# Designing a minibinder for the UPF0178 protein DEF21_11610

Our target was the UPF0178 protein DEF21_11610, from Thalassospira.

Target sequence: MSEKTEKTRPRLFVDADACPVKAECERVAERHRIEMIVVSNGGIRPSRNPLIRNVIVPPEPDAADDWIAENAHAGDVIVTSDIPLASRGLEIGARVLKANGQEFTEANIGNALAGREIAAHMREVTGEQGRNAAFTQKDRSKFSSALEVMMQTALRG

Starting binder sequence: QHLTEEDKKYATRFYYMFKAMREEAKKEKGEDDDDEDDFFDLFENEEFVSNFLGQINAYKAGDTKKTLYYFRKLFKAIQ

Predicted complex (target, then binder):
Amino acid sequence: MSEKTEKTRPRLFVDADACPVKAECERVAERHRIEMIVVSNGGIRPSRNPLIRNVIVPPEPDAADDWIAENAHAGDVIVTSDIPLASRGLEIGARVLKANGQEFTEANIGNALAGREIAAHMREVTGEQGRNAAFTQKDRSKFSSALEVMMQTALRG
Amino acid sequence: QHLTEEDKKYATRFYYMFKAMREEAKKEKGEDDDDEDDFFDLFENEEFVSNFLGQINAYKAGDTKKTLYYFRKLFKAIQ
Repeated sequence: MSEKTEKTRPRLFVDADACPVKAECERVAERHRIEMIVVSNGGIRPSRNPLIRNVIVPPEPDAADDWIAENAHAGDVIVTSDIPLASRGLEIGARVLKANGQEFTEANIGNALAGREIAAHMREVTGEQGRNAAFTQKDRSKFSSALEVMMQTALRG
Repeated sequence: QHLTEEDKKYATRFYYMFKAMREEAKKEKGEDDDDEDDFFDLFENEEFVSNFLGQINAYKAGDTKKTLYYFRKLFKAIQ
């Protein structure tokens, strides 16, 4: 039997309704033979891949985030851009990666929050709505590389 | 990590400076299909936000060298 136990083996958590890199996550999870947990408020077809588990939560605004934060463990990897979820994940010892390949850390999450406050303030003051930058193939490649490294690190413990 | 009212006023001034710089750059290069939402995208990058807050703090402390250091990093990111 391998030296890893089920409690310490990393899992990959994704909010399907907010994740543009689900396919990249699936490929990395398959490569490393880890469980990928896809959380949504419905409308996601079950995967035939036994590594991919679909979890359906109520259609409330924070239900997916709450579920992930309550079920993730130290060593798990969470893919999200949601700062409250990222903060909760870091507190439990999980690692948190954005779709653009940047990792949330204790050192940078305060800056991420400040950036969101600045953007919200500027939307209020100017009346402008920001657009999301186009999500590029370079972004996908950066994400895939970052997730691969992060998963290898998590598997070493 | 809460922004002060002074921080918000500084961010507003930075926004209008950013828009002015982008308009001038468009005139010089003749590009017109860029990036009206570039400002908001910049603040999704945690390194950019770190430099932005660093500039504000250096400015408040009267540290001219650090203020210029952070301004250069922000300006380069805007180009």

Every structure and every effect on binding was computed rather than measured.

## Around the target's M122 and R131

We begin with the binder mutant T12M/F40G, which was predicted to bind less strongly than the starting sequence, our working design. T12, in the binder's first helix, had hydrogen-bonded to the target's H121 and rested against its M122. F40, in the second helix, had covered target residues A119, M122, R123 and G130. The mutant could not be placed reliably, but methionine lacks threonine's hydroxyl, and glycine removes the ring while loosening a helix, so either could have been responsible.

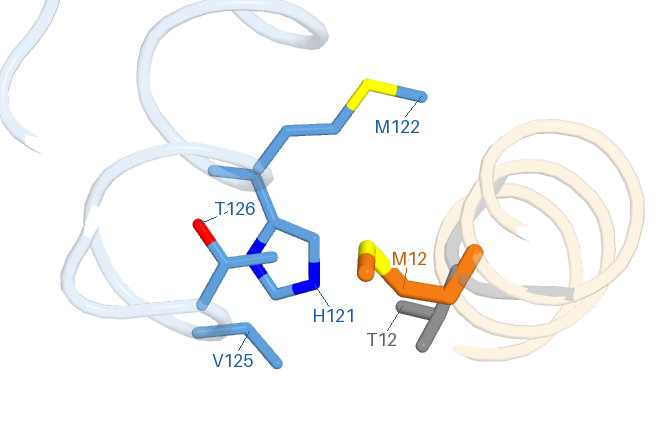
T12M beside target residues H121, M122, V125 and T126, with the old side chain in gray, the new one in orange and the target's residues in blue. In every panel, a dashed line is a polar contact in that particular model; some don't hold up in repeat predictions, and the text doesn't count them.

When F40E/N45S was introduced, the modelled complex was about as tight as before, and the working design stayed. Glutamate 40 kept the contact with the target's A119, gave up M122 and G130, and made a salt bridge to R123. That charge pairing may have offset the lost packing. Serine 45 shed only a marginal contact with the target's Q102.

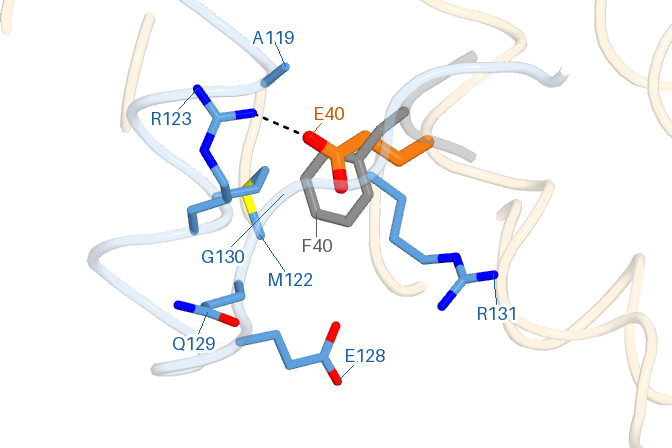
F40E among target residues including A119, M122, R123 and G130.

Next came H2K/D37F/S50K; binding held steady, per the model, and the mutations were not kept. Binder positions 2 and 50 had only grazed the target. D37, in a loop, had formed a salt bridge with the target's R131, whereas phenylalanine found no lasting partner. That bridge therefore looked dispensable, as charge pairs on flexible loops often are.

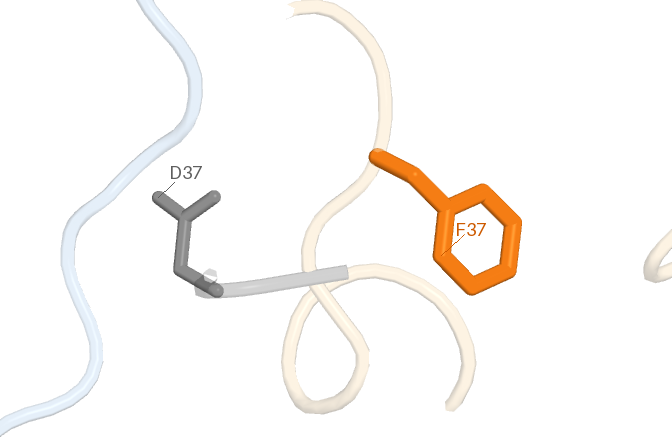
D37F, with the old binder laid onto the new pose and no target residue near enough to draw.

## The helical face at the target's G115 and I118

The prediction for L3H/F43N placed it below the working design. L3 had leaned on the target's E117 and I118, and F43 on its G115 and I118. No dependable binding mode emerged, and I would suspect the exchange of two hydrophobic neighbours of I118 for more polar ones.

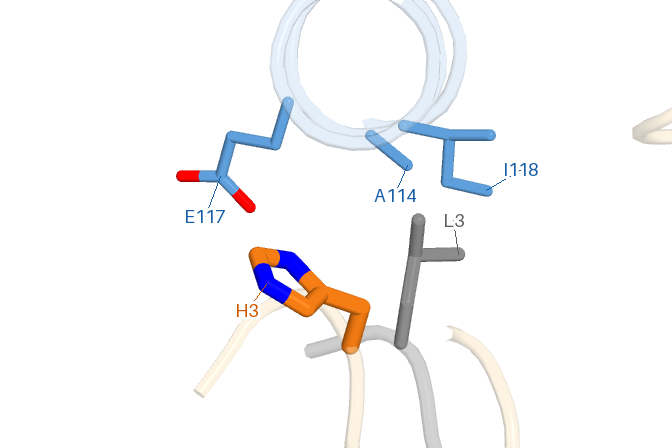
L3H beside target residues A114, E117 and I118.

The computed outcome for F43H/N45M/V49Y, relative to the working design, was a loss. N45 had been peripheral, but F43 and V49 had both lain over the target's G115, where the absence of a side chain lets another helix come close. Histidine may have been too polar there, or tyrosine too bulky; the structure was too uncertain to say.

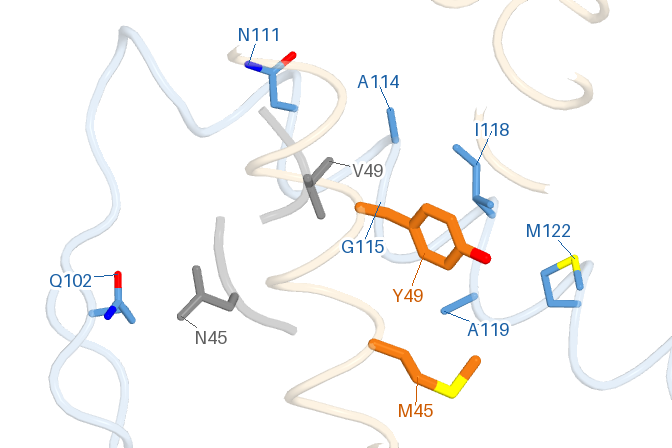
V49Y and N45M with target residues including Q102, N111, G115 and I118.

Assessed for binding, F40Q/S50T/F52I was expected to hold the target less strongly than the working design did. Its position on the target was unresolved, so we have only chemistry to go on. Glutamine 40 offered neither phenylalanine's broad surface nor glutamate's charge, and isoleucine 52 removed a ring that had met the target's I118.

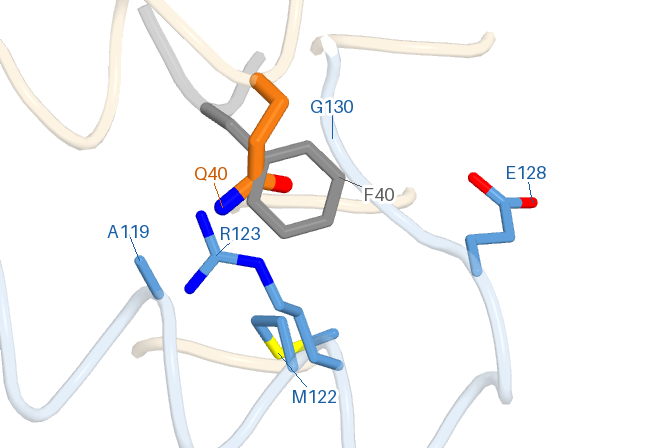
F40Q, laid onto the earlier design's pose, with target residues A119, M122, R123, E128 and G130.

With F40R/F43V, the predicted complex was weaker and had no well-defined arrangement. Arginine put a positive charge at a position that had faced the target's R123, while valine shortened the side chain that had reached its G115 and I118. Repulsion and lost packing were both plausible.

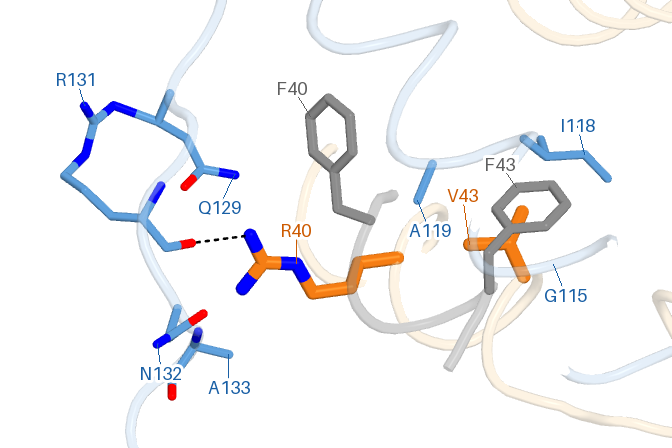
F40R and F43V with target residues including G115, I118, A119 and R131.

Then K8F/D37A was tried; binding rose, per the model, and this became the working design. K8 had contacted the target's H121, partly through a backbone hydrogen bond. Phenylalanine lay against both H121 and I118, and the binder's L3 picked up the target's A114. Alanine 37 gave up the bridge to the target's R131, which had already seemed expendable. Wider hydrophobic coverage was the likelier explanation, although the two mutations were not separated.

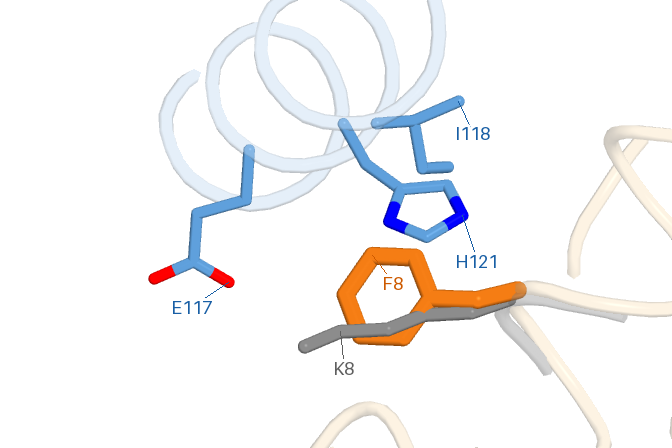
K8F beside target residues E117, I118 and H121.

## Facing the target's H121 and M122

Modelling put A11R/T12S far below the working design, without a trustworthy structure. A11 had sat just within reach of the target's I118 and M122, and T12 had pressed against M122. Arginine may have forced a long, charged side chain into a tight nonpolar spot, while serine removed a methyl group useful for packing.

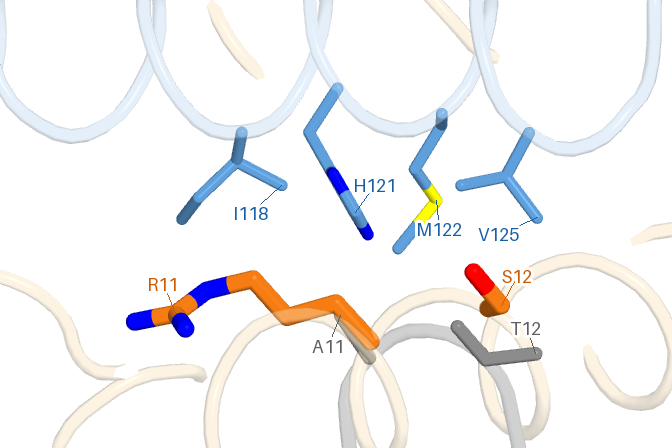
A11R and T12S with target residues I118, H121, M122 and V125.

For F8K/F40P, the predicted result was a large loss, and the binder had no settled placement. Lysine 8 took away the ring over the target's I118 and H121, but the starting design had docked with that lysine. This cast suspicion on proline 40 as well, which removed the ring spanning the target's A119, M122 and R123 and could have distorted the binder's second helix.

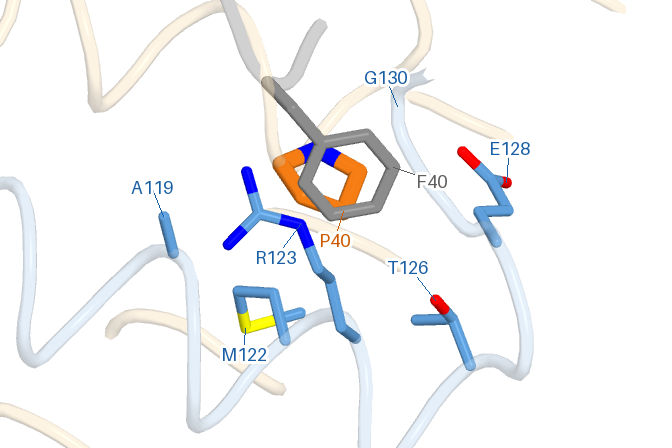
F40P among target residues including A119, M122, R123 and E128.

## From the target's K98 loop to A114

The D32E/E46N mutant was predicted to bind more strongly than the working design, and replaced it. Position 32 made no steady contact before or after. E46 had rested on the target's N108, whereas asparagine hydrogen-bonded to Q102 and to the backbone of E103. Nearby, the binder's E44 gained backbone hydrogen bonds with the target's K98 and N100. A short amide that both donates and accepts hydrogen bonds seemed well suited to this loop.

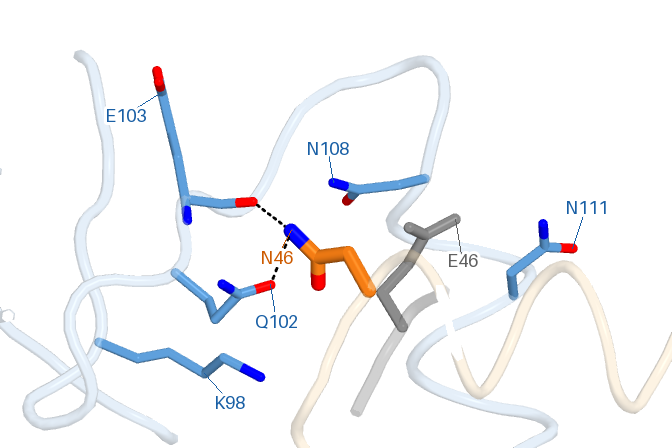
E46N with target residues K98, Q102, E103, N108 and N111.

Once F8K/A11L/E44D was introduced, the computed complex was far weaker, and its geometry was uncertain. E44 had formed salt bridges with the target's K98 and R116, and aspartate, one carbon shorter, might not have reached both. But the binder also lost its ring at position 8, and leucine 11 may have crowded the target's M122.

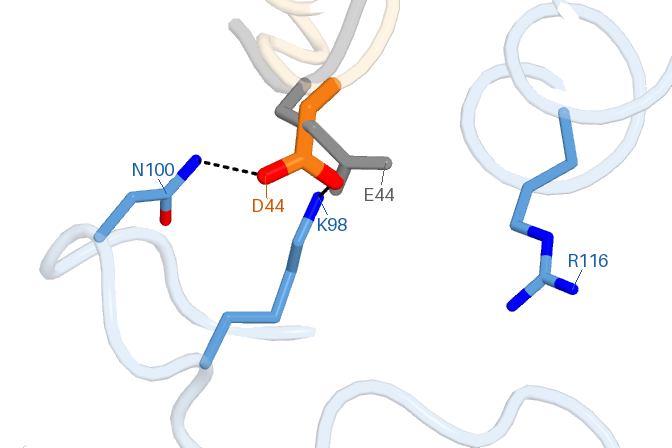
E44D beside target residues K98, N100 and R116.

We come to D38F/V49H/L53N; binding dropped sharply, per the model. D38 had hardly reached the target, but V49 and L53, in the third helix, had together covered its N111, A114 and G115. The new contacts could not be established. Polar replacements presumably made poor partners for a flat patch of alanine and glycine.

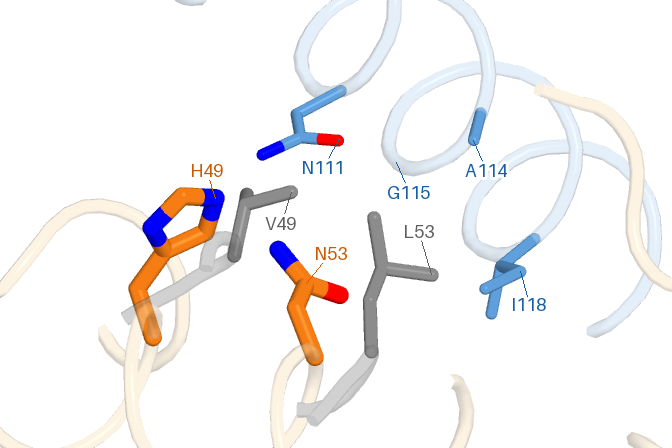
V49H and L53N, laid onto the earlier design's pose, with target residues N111, A114, G115 and I118.

The calculation ranked L3I/V49S below the working design. Isoleucine 3 preserved leucine's contacts with the target's A114 and I118, while serine 49 only skimmed the N111 and G115 that valine had sat against. The binder's D38 and D41 gained salt bridges to the target's R123, yet these apparently did not make up for looser packing at position 49.

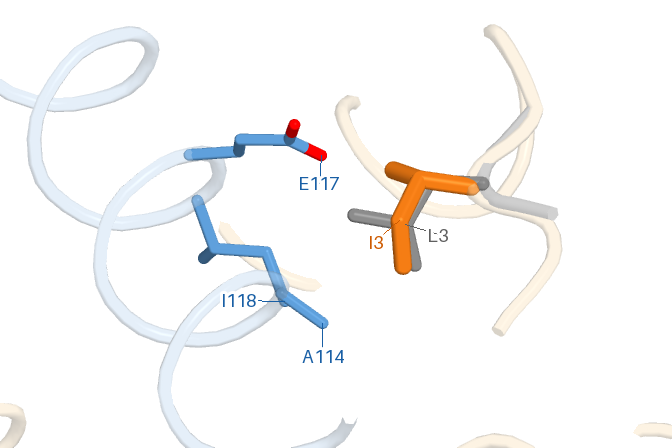
L3I beside target residues A114, E117 and I118.

## From the target's H121 to E128

Against the working design, the predicted outcome for Y16L/F40E was a gain, and both mutations were carried forward. Y16 had touched the target's T126; leucine met M122 instead. Glutamate 40 again left M122 and paired with the target's R123. Remember that F40E with N45S had been a wash. Perhaps leucine now covered the methionine that glutamate vacated, although the rest of the binder had also changed since then.

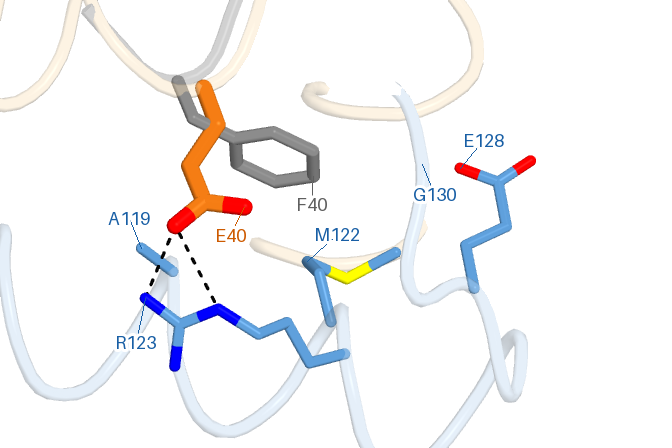
F40E with target residues A119, M122, R123, E128 and G130.

On assessment, F8N/Y15V was expected to bind far less strongly than the working design. F8 had lain against the target's E117 and H121, and Y15 against its M122. No reliable complex was found, plausibly because the first helix had lost two broad aromatic surfaces at once.

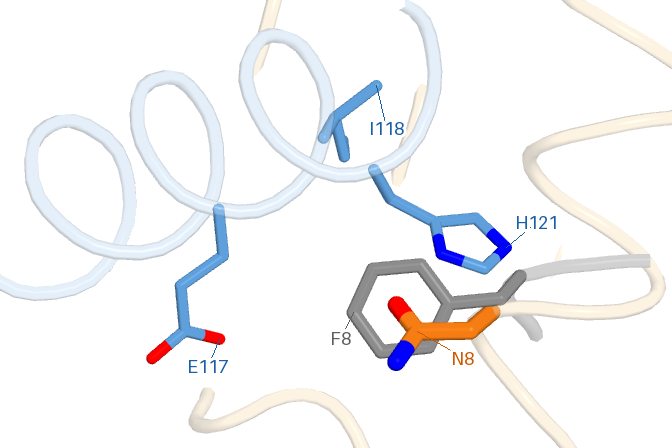
F8N beside target residues E117, I118 and H121.

Introducing K19N/N45S made the modelled complex much weaker. K19 had formed a salt bridge with the target's E128, and the shorter, neutral asparagine held no steady contact. Along the same helix, A11 lost the target's I118, and T12 and L16 lost their packing against its M122. Since N45S had been tolerated alongside F40E, I would infer that the lysine helped keep this helix seated.

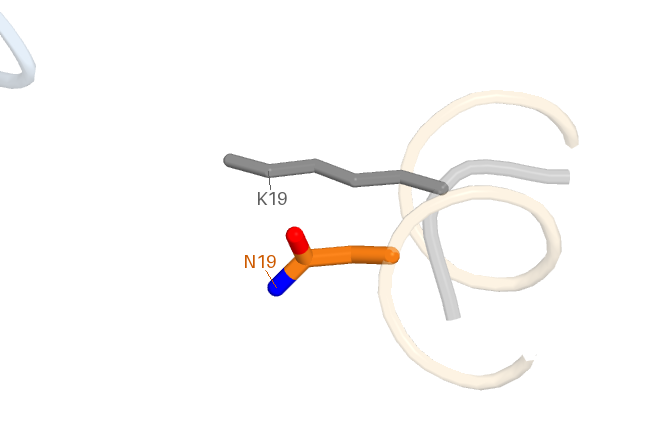
K19N, with the old binder laid onto the new pose and no target residue close enough to show.

F8N/D38F was tried next; predicted binding fell. Asparagine 8 retained the target's H121 but lost E117, and phenylalanine 38 found no stable partner. The smaller surface at position 8 was a reasonable suspect. This drop was milder than that of F8N/Y15V, which suggested that Y15 had mattered too.

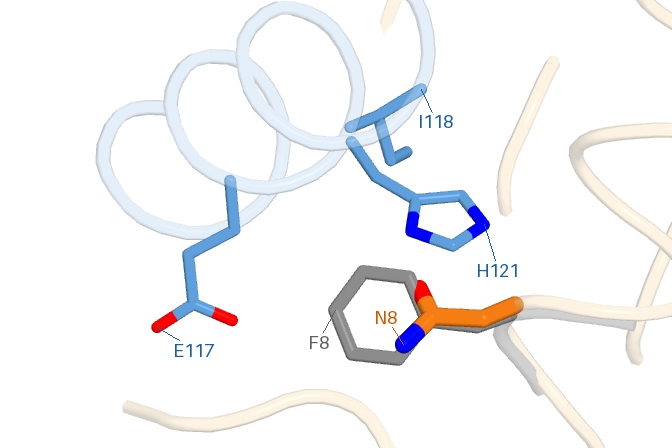
F8N with E117, I118 and H121 of the target.

## Over the target's N111 and G115

Evaluation of V49L/K65L/K66R placed it above the working design in predicted binding, and it was kept. Leucine 49 met the same target residues as valine, N111 and G115, and may have filled the space more snugly. The binder's D38 also gained a hydrogen bond to the backbone of the target's R131. Positions 65 and 66, in the fourth helix, stayed out of steady contact, so the contacts did not clearly explain the gain.

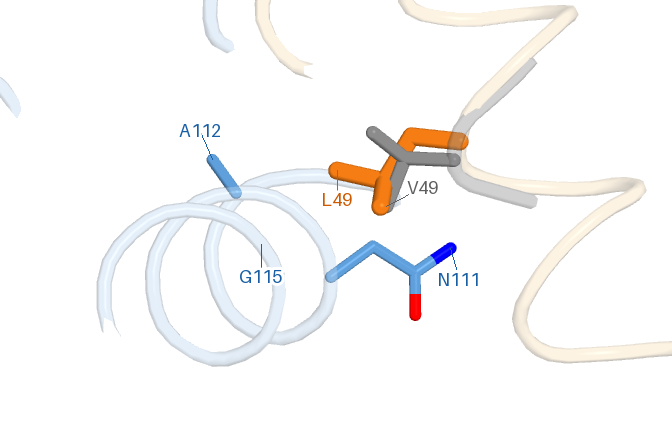
V49L beside target residues N111, A112 and G115.

## The interface as a whole

That mutant was the best design overall, with a confidently modelled interface and predicted binding far above that of the start. It carried K8F/Y16L/D32E/D37A/F40E/E46N/V49L/K65L/K66R.

Final binder sequence: QHLTEEDFKYATRFYLMFKAMREEAKKEKGEEDDDEADFEDLFENNEFLSNFLGQINAYKAGDTLRTLYYFRKLFKAIQ

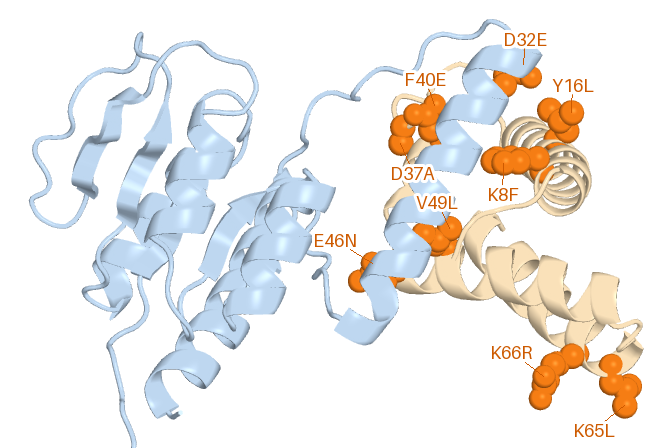
The whole final complex, with the target in pale blue, the binder in pale orange and the side chains that differ from the start as orange spheres.

So what did this target want? Mutations always came in groups, so each assignment is an inference. Above all, the predictions favored nonpolar coverage of the target's helix from N111 to M122. The binder's L3, F8, F43 and F52 surrounded the target's I118, with a small alanine at position 11. Its Y15 and L16 covered the target's M122, as did T12, which also hydrogen-bonded to H121. Leucines at 49 and 53 lay over the target's N111, A114 and G115.

Around that core, the predictions favored matched polar partners: lysine 19 for the target's E128, glutamate 40 for its R123 (with leucine at 16), glutamate 44 for its K98 and R116, and asparagine 46 for its Q102 and E103. The salt bridge from the binder's D37 appeared optional.

They disfavored mutants that stripped rings from binder positions 8, 15, 43 or 52, enlarged position 11, shortened the charged side chains at 19 or 44, put polar residues at 49 or 53, or placed glycine, proline, glutamine or arginine at 40.